Q: The target is tRNA (guanine-N(7)-)-methyltransferase from Phycisphaerae.

Target sequence: MSFGLGHGRDLDPGEWGMDQKDLPPFDQGKWDPRRWFAHPERRFELEIGSGKGTFLLQQSPLEPTTNFLGMEWTNEFYRYAADRLRRHQTANARIMRANAVEFIRHWCPVGICSVIHLYFSDPWPKTRHHKRRVVQDQSLADMHAALTPGGELRIVTDHVELWAWYEEHAARHAHLFDRSVFDRPTSAGSGEVVGTNFERKFRREGRPFHAMTLRRREPAESVAHEASRITSPAASQVPPTRAM

Starting minibinder: MSEEKFEKLLKIFSNVEEFAKKLIDEYPLDDDNDNAEIEVYGLVRFFSDEMTSEQNKKLYKAADKLLEEVEKLRKK

This is the structural model for those sequences.
Amino acid sequence: MSFGLGHGRDLDPGEWGMDQKDLPPFDQGKWDPRRWFAHPERRFELEIGSGKGTFLLQQSPLEPTTNFLGMEWTNEFYRYAADRLRRHQTANARIMRANAVEFIRHWCPVGICSVIHLYFSDPWPKTRHHKRRVVQDQSLADMHAALTPGGELRIVTDHVELWAWYEEHAARHAHLFDRSVFDRPTSAGSGEVVGTNFERKFRREGRPFHAMTLRRREPAESVAHEASRITSPAASQVPPTRAM
Amino acid sequence: MSEEKFEKLLKIFSNVEEFAKKLIDEYPLDDDNDNAEIEVYGLVRFFSDEMTSEQNKKLYKAADKLLEEVEKLRKK
């Protein structure tokens, strides 16, 4: 569905865009997005909520040996970003019209994402809308599985309540992720966190930003970390149960 | 956003019956309702970097009414 309201012309995704509707049924197996690129063996990064494609456009030429896939559900964002990538003939970035949570859960092969970027996601402030937030207990587990060993989930928001939500979920999943200081992308300008249209708008409005990096823990690290706390709730008989 | 462009955009959102029927055609199943809501609010967000705070509030309110109509039509 297109409203044609942005620029008075049809936006053309070309070969830079794909729709989730054209993916095979997800019960038929994974769909490896790296094969969409000329060099599928390269480092792969995923951006959830690419917006108007500013991050993809700014970052991809600075990291030419990395392939970037953006995901956007809203048709206007998707078409706008895909058209921008096409007009720039961007070699190592593509965008899919997709629900990123569904893609990561059902189609994304395990262990392929060196970084998952989640920048200025919609906060969904009404309680009845919290289910629409990208970060959920299940989606964090799915992102953990999609990340490479040592891979990272990088998160930025200007929204205080969404930040509290992120901190609560990160704390609940400390067995899966180590939280650290946010790793700024190379495309970020001086004094910027990521350098996107939303960041620049919110900065002009004087909004504070909150950011974290969640690094995928390896199974051995998860076991060692839990063992060092030595909690014995009701050890049944065999070695103490280890947290995930 | 210019007032002319904003009024055109608001008119589309305010044509509640027509827009709601298009959303149901695109998302015909009850369990598609989340994706319809994400798309509509996503469209408001798409224009948000071009809108004043007042324009954004008006468009968001129109989006709420649109999604109420979608819910009513699904229950028939």

A: All structures and binding outcomes here are computed predictions, with no experiments behind them.

Q: Binder Arg45 lies against target Phe77, Asp122 and Phe198 and hydrogen-bonds to the Phe120 backbone. Does Arg45Phe compromise predicted binding relative to the start?

A: Yes, severely. No reliable bound arrangement emerges, perhaps because a rigid ring cannot replace arginine's reach and hydrogen bond. The start remains the incumbent.

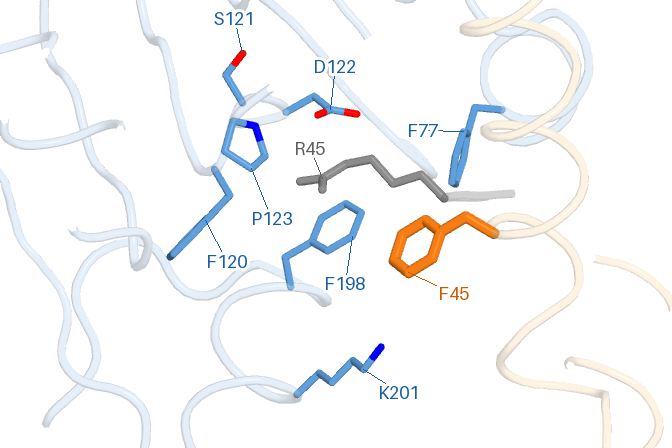
Arg45Phe near target Phe77, Phe120 and Asp122, with the old side chain gray, the new one orange and target residues blue. In every panel, a dashed line is a polar contact in that particular model; some don't hold up in repeat predictions, and the text doesn't count them.

Q: Binder Ile38, in helix 3, touches target Trp73, Trp124 and Arg132. Say whether Ile38Met raises predicted binding.

A: It does, and this candidate becomes the incumbent. Methionine keeps the same partners, and binder Glu37 gains a hydrogen bond to target His129. A flexible, unbranched chain may fit the tryptophans better.

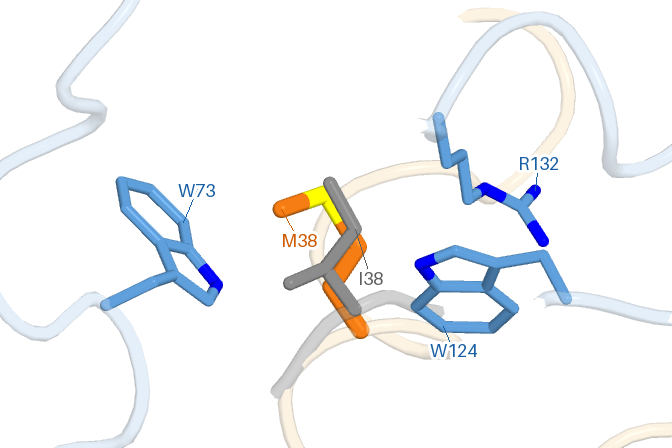
Ile38Met beside target Trp73, Trp124 and Arg132.

Q: Binder Phe19, in helix 2, rests on target Phe3, while binder Arg45 bonds to the target's Phe120 backbone. Do Phe19Arg and Arg45Tyr together cost any predicted binding?

A: Yes, a great deal, and the binder cannot be placed with confidence. Losing either the aromatic contact or the arginine could be responsible.

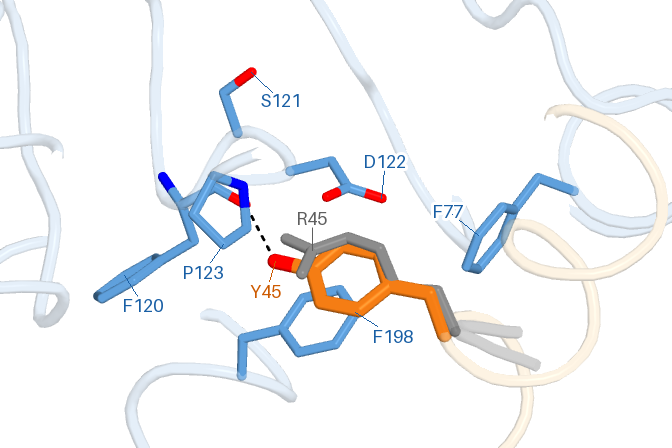
Arg45Tyr near target Phe77, Phe120 and Asp122.

Q: Binder Tyr41, in helix 3, meets target Trp124 and His129. How does Tyr41Glu alter the modelled interaction?

A: It is diminished. Glutamate still reaches target Trp124 but loses His129, suggesting that a broad ring suits this aromatic surface better than a carboxylate.

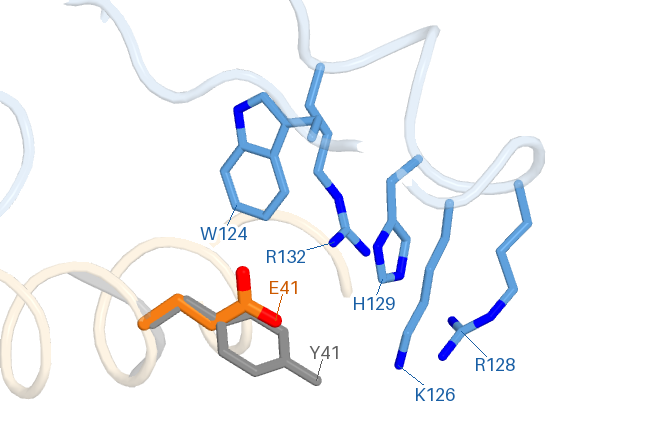
Tyr41Glu with target Trp124 and His129.

Q: Does Arg45Val, replacing the binder arginine beside target Phe77, Phe120, Asp122 and Phe198, compromise predicted binding against the incumbent?

A: Yes, badly. Valine touches target Phe77 and Phe198 but loses Asp122 and the Phe120 hydrogen bond. Hydrophobic contact alone appears insufficient here.

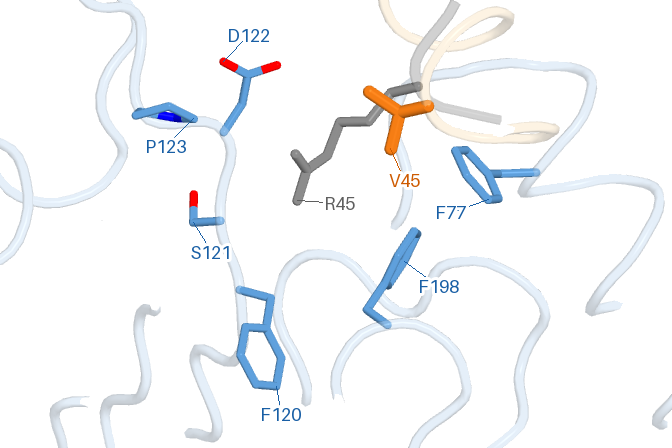
Arg45Val among target Phe77, Asp122 and Phe198.

Q: Binder Phe47, in helix 3, leans on target Leu5. Say whether Phe47Tyr raises computed binding.

A: It does, and the mutation is kept. The ring holds its contact, while the added hydroxyl probably helps through a new hydrogen bond to the target's Leu5 backbone. Binder Lys5 and Leu43 also pick up target Leu5 and Gly4, respectively.

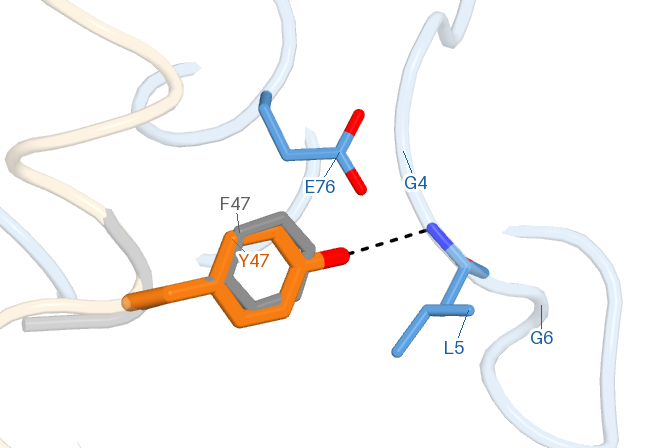
Phe47Tyr beside target Gly4 and Leu5.

Q: Binder Asp34, early in helix 3, forms salt bridges with target Lys131 and Arg132. Does Asp34Gly cost anything in predicted binding?

A: No, it gains, giving a new incumbent. Glycine only grazes target Arg132, and binder Glu37 and Met38 stop packing against it. However, binder Asp32 now engages that arginine through a salt bridge and a backbone hydrogen bond. Glycine may let the adjoining loop settle more favorably.

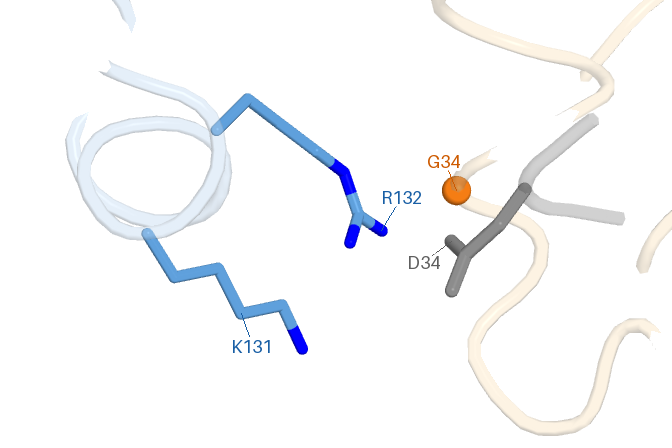
Asp34Gly near target Lys131 and Arg132.

Q: Binder Asp32 holds target Arg132, and binder Gly42, in helix 3, brushes target Thr74 and Phe77. How do Asp32Glu and Gly42Trp alter the predicted interaction?

A: It is greatly diminished, with no dependable complex. Tryptophan plausibly crowds a closely approaching helix, but its effect cannot be separated from that of the longer acid.

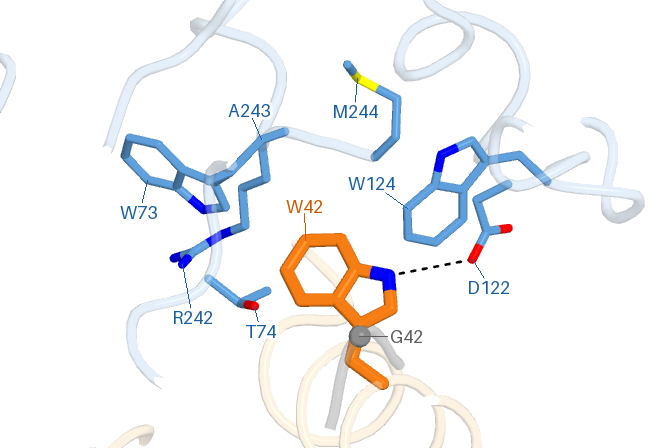
Gly42Trp with target Trp73, Thr74, Asp122 and Trp124.

Q: Binder Lys22, in helix 2, has only glancing contact with target Phe3. Does Lys22Glu compromise expected binding?

A: Yes, it does. The contact stays marginal, and binder Asn33 gains a hydrogen bond to target Glu102, so the contacts do not explain the decline.

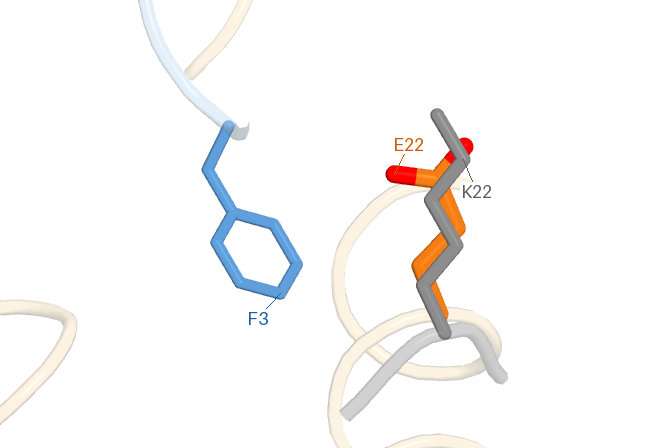
Lys22Glu beside target Phe3.

Q: Binder Leu9, in helix 1, sits against target Leu5. Say whether Leu9Ile raises predicted binding.

A: It doesn't; it lowers it. Isoleucine keeps that contact, but binder Asp32 loses its bonds to target Arg132, while binder Glu50 gains a salt bridge to target Lys52. Branching near the backbone may shift how the binder sits.

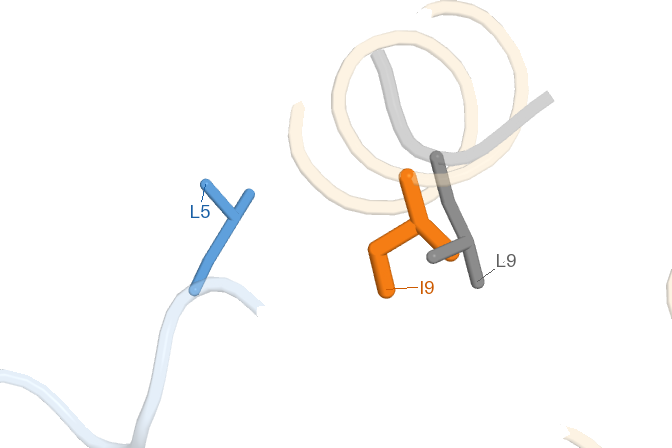
Leu9Ile next to target Leu5.

Q: Binder Met38 nestles against target Trp73 and Trp124. Does Met38Glu cost any modelled binding?

A: Yes, some is lost. Glutamate touches both rings, and a backbone hydrogen bond to target Thr74 appears. Burying a charge probably carries a penalty that isoleucine and methionine avoid.

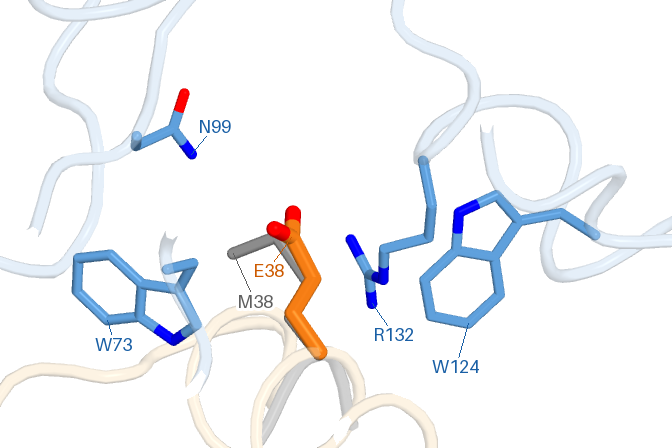
Met38Glu with target Trp73 and Trp124.

Q: Binder Asp64, in helix 4, makes a salt bridge with target Lys126. How does Asp64Ile alter the computed interaction?

A: It is diminished. Isoleucine finds no lasting partner, and binder Glu37 loses its hydrogen bond to target His129. The charge pair likely helps secure this side of the interface.

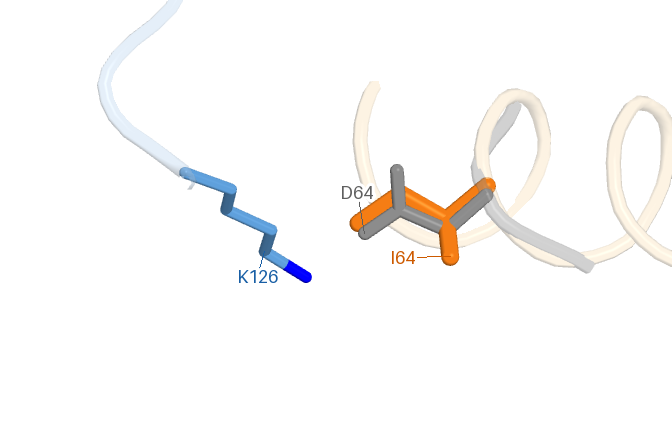
Asp64Ile near target Lys126.

Q: Binder Lys5, in helix 1, touches target Leu5. Binder Asn35, in helix 3, contacts target Trp73 and shares a backbone hydrogen bond with it. Do Lys5Glu and Asn35Tyr compromise predicted binding?

A: No, they improve it, and both join the incumbent. Binder Glu5 still touches target Leu5. Binder Tyr35 keeps the asparagine's interactions and adds packing and a hydrogen bond with target Glu102. That could explain the gain, though neither mutation is tested alone.

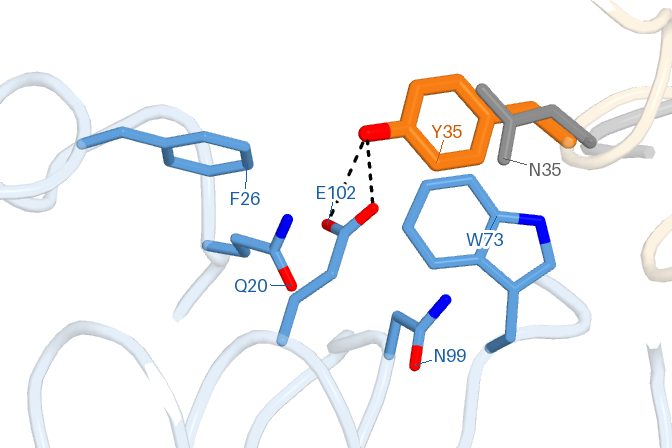
Asn35Tyr beside target Trp73 and Glu102.

Q: Binder Phe46, in helix 3, contacts target His7, Lys52, Glu76, Phe77 and Tyr80. Say whether Phe46Arg raises expected binding.

A: It doesn't; the prediction is about flat, so the incumbent stays. Arginine keeps target Phe77, reaches Thr74 and forms a salt bridge with Glu72, while binder Leu9 and Ile12 move from target Leu5 to Phe3. The new contacts may roughly offset those lost.

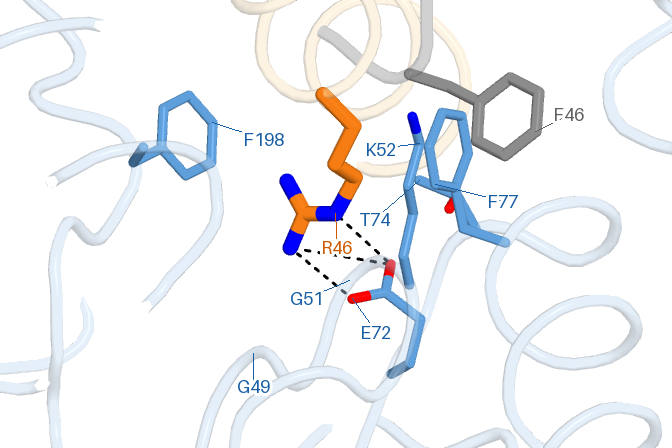
Phe46Arg among target Glu72, Thr74 and Phe77.

Q: Binder Glu5 rests against target Leu5. Does Glu5Gly cost anything in predicted binding?

A: Yes, it weakens it. Glycine makes no stable contact, and binder Leu23 and Glu26 lose target Phe3. Lysine and glutamate both offer a chain to pack against and favor a helix more than glycine does, and either property could matter.

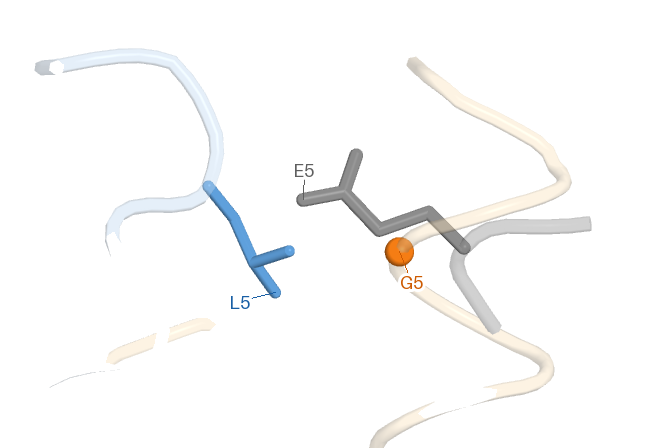
Glu5Gly near target Leu5.

Q: Binder Tyr35 engages target Trp73 and Glu102, and binder Arg45 engages target Phe77, Phe120 and Asp122. How do Tyr35Asn and Arg45Leu alter the modelled interaction?

A: It is sharply diminished. Asparagine keeps target Trp73 but loses Glu102. Leucine, like valine, touches target Phe77 and Phe198 without the polar contacts. The valine result suggests that losing arginine matters, but both mutations may contribute.

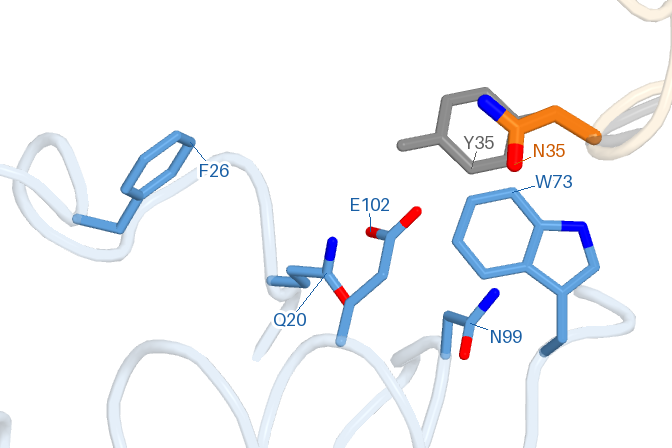
Tyr35Asn with target Trp73 and Glu102.

Q: Which candidate is best overall?

A: The one carrying Lys5Glu, Asp34Gly, Asn35Tyr, Ile38Met and Phe47Tyr. It is predicted to bind far better than the start, with a confidently modelled interface.

Its sequence: MSEEEFEKLLKIFSNVEEFAKKLIDEYPLDDDNGYAEMEVYGLVRFYSDEMTSEQNKKLYKAADKLLEEVEKLRKK

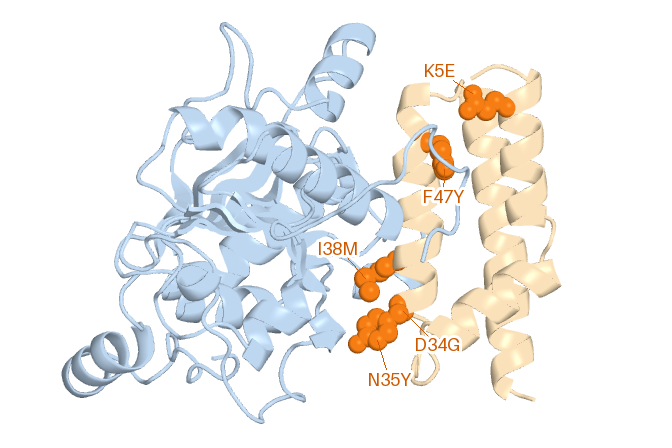
The whole final complex, with the target pale blue, the binder pale orange and side chains that differ from the start as orange spheres.

Q: What does this target want from a binder?

A: The predictions favor an interface built on binder helix 3, especially Arg45, which reaches target Asp122 and the Phe120 backbone. Every candidate lacking it fares far worse. They also favor flexible, hydrophobic Met38 and aromatic Tyr41 on the binder, facing the target's tryptophan patch, and binder tyrosines that both pack and hydrogen-bond at 47 and, less certainly, 35. Position 46 accepts phenylalanine or arginine.

Around that core, they favor binder Leu9, Ile12 and Phe19 covering target Leu5 and Phe3, and binder Gly34 alongside Asp32, which pairs with target Arg132. Binder Asp64 supplies the acid for target Lys126.

On the binder, they disfavor glutamate at 22, 38 or 41, isoleucine at 9 or 64, and glycine at 5. Bulk at 42 is also suspect, though that evidence comes only from a paired mutation.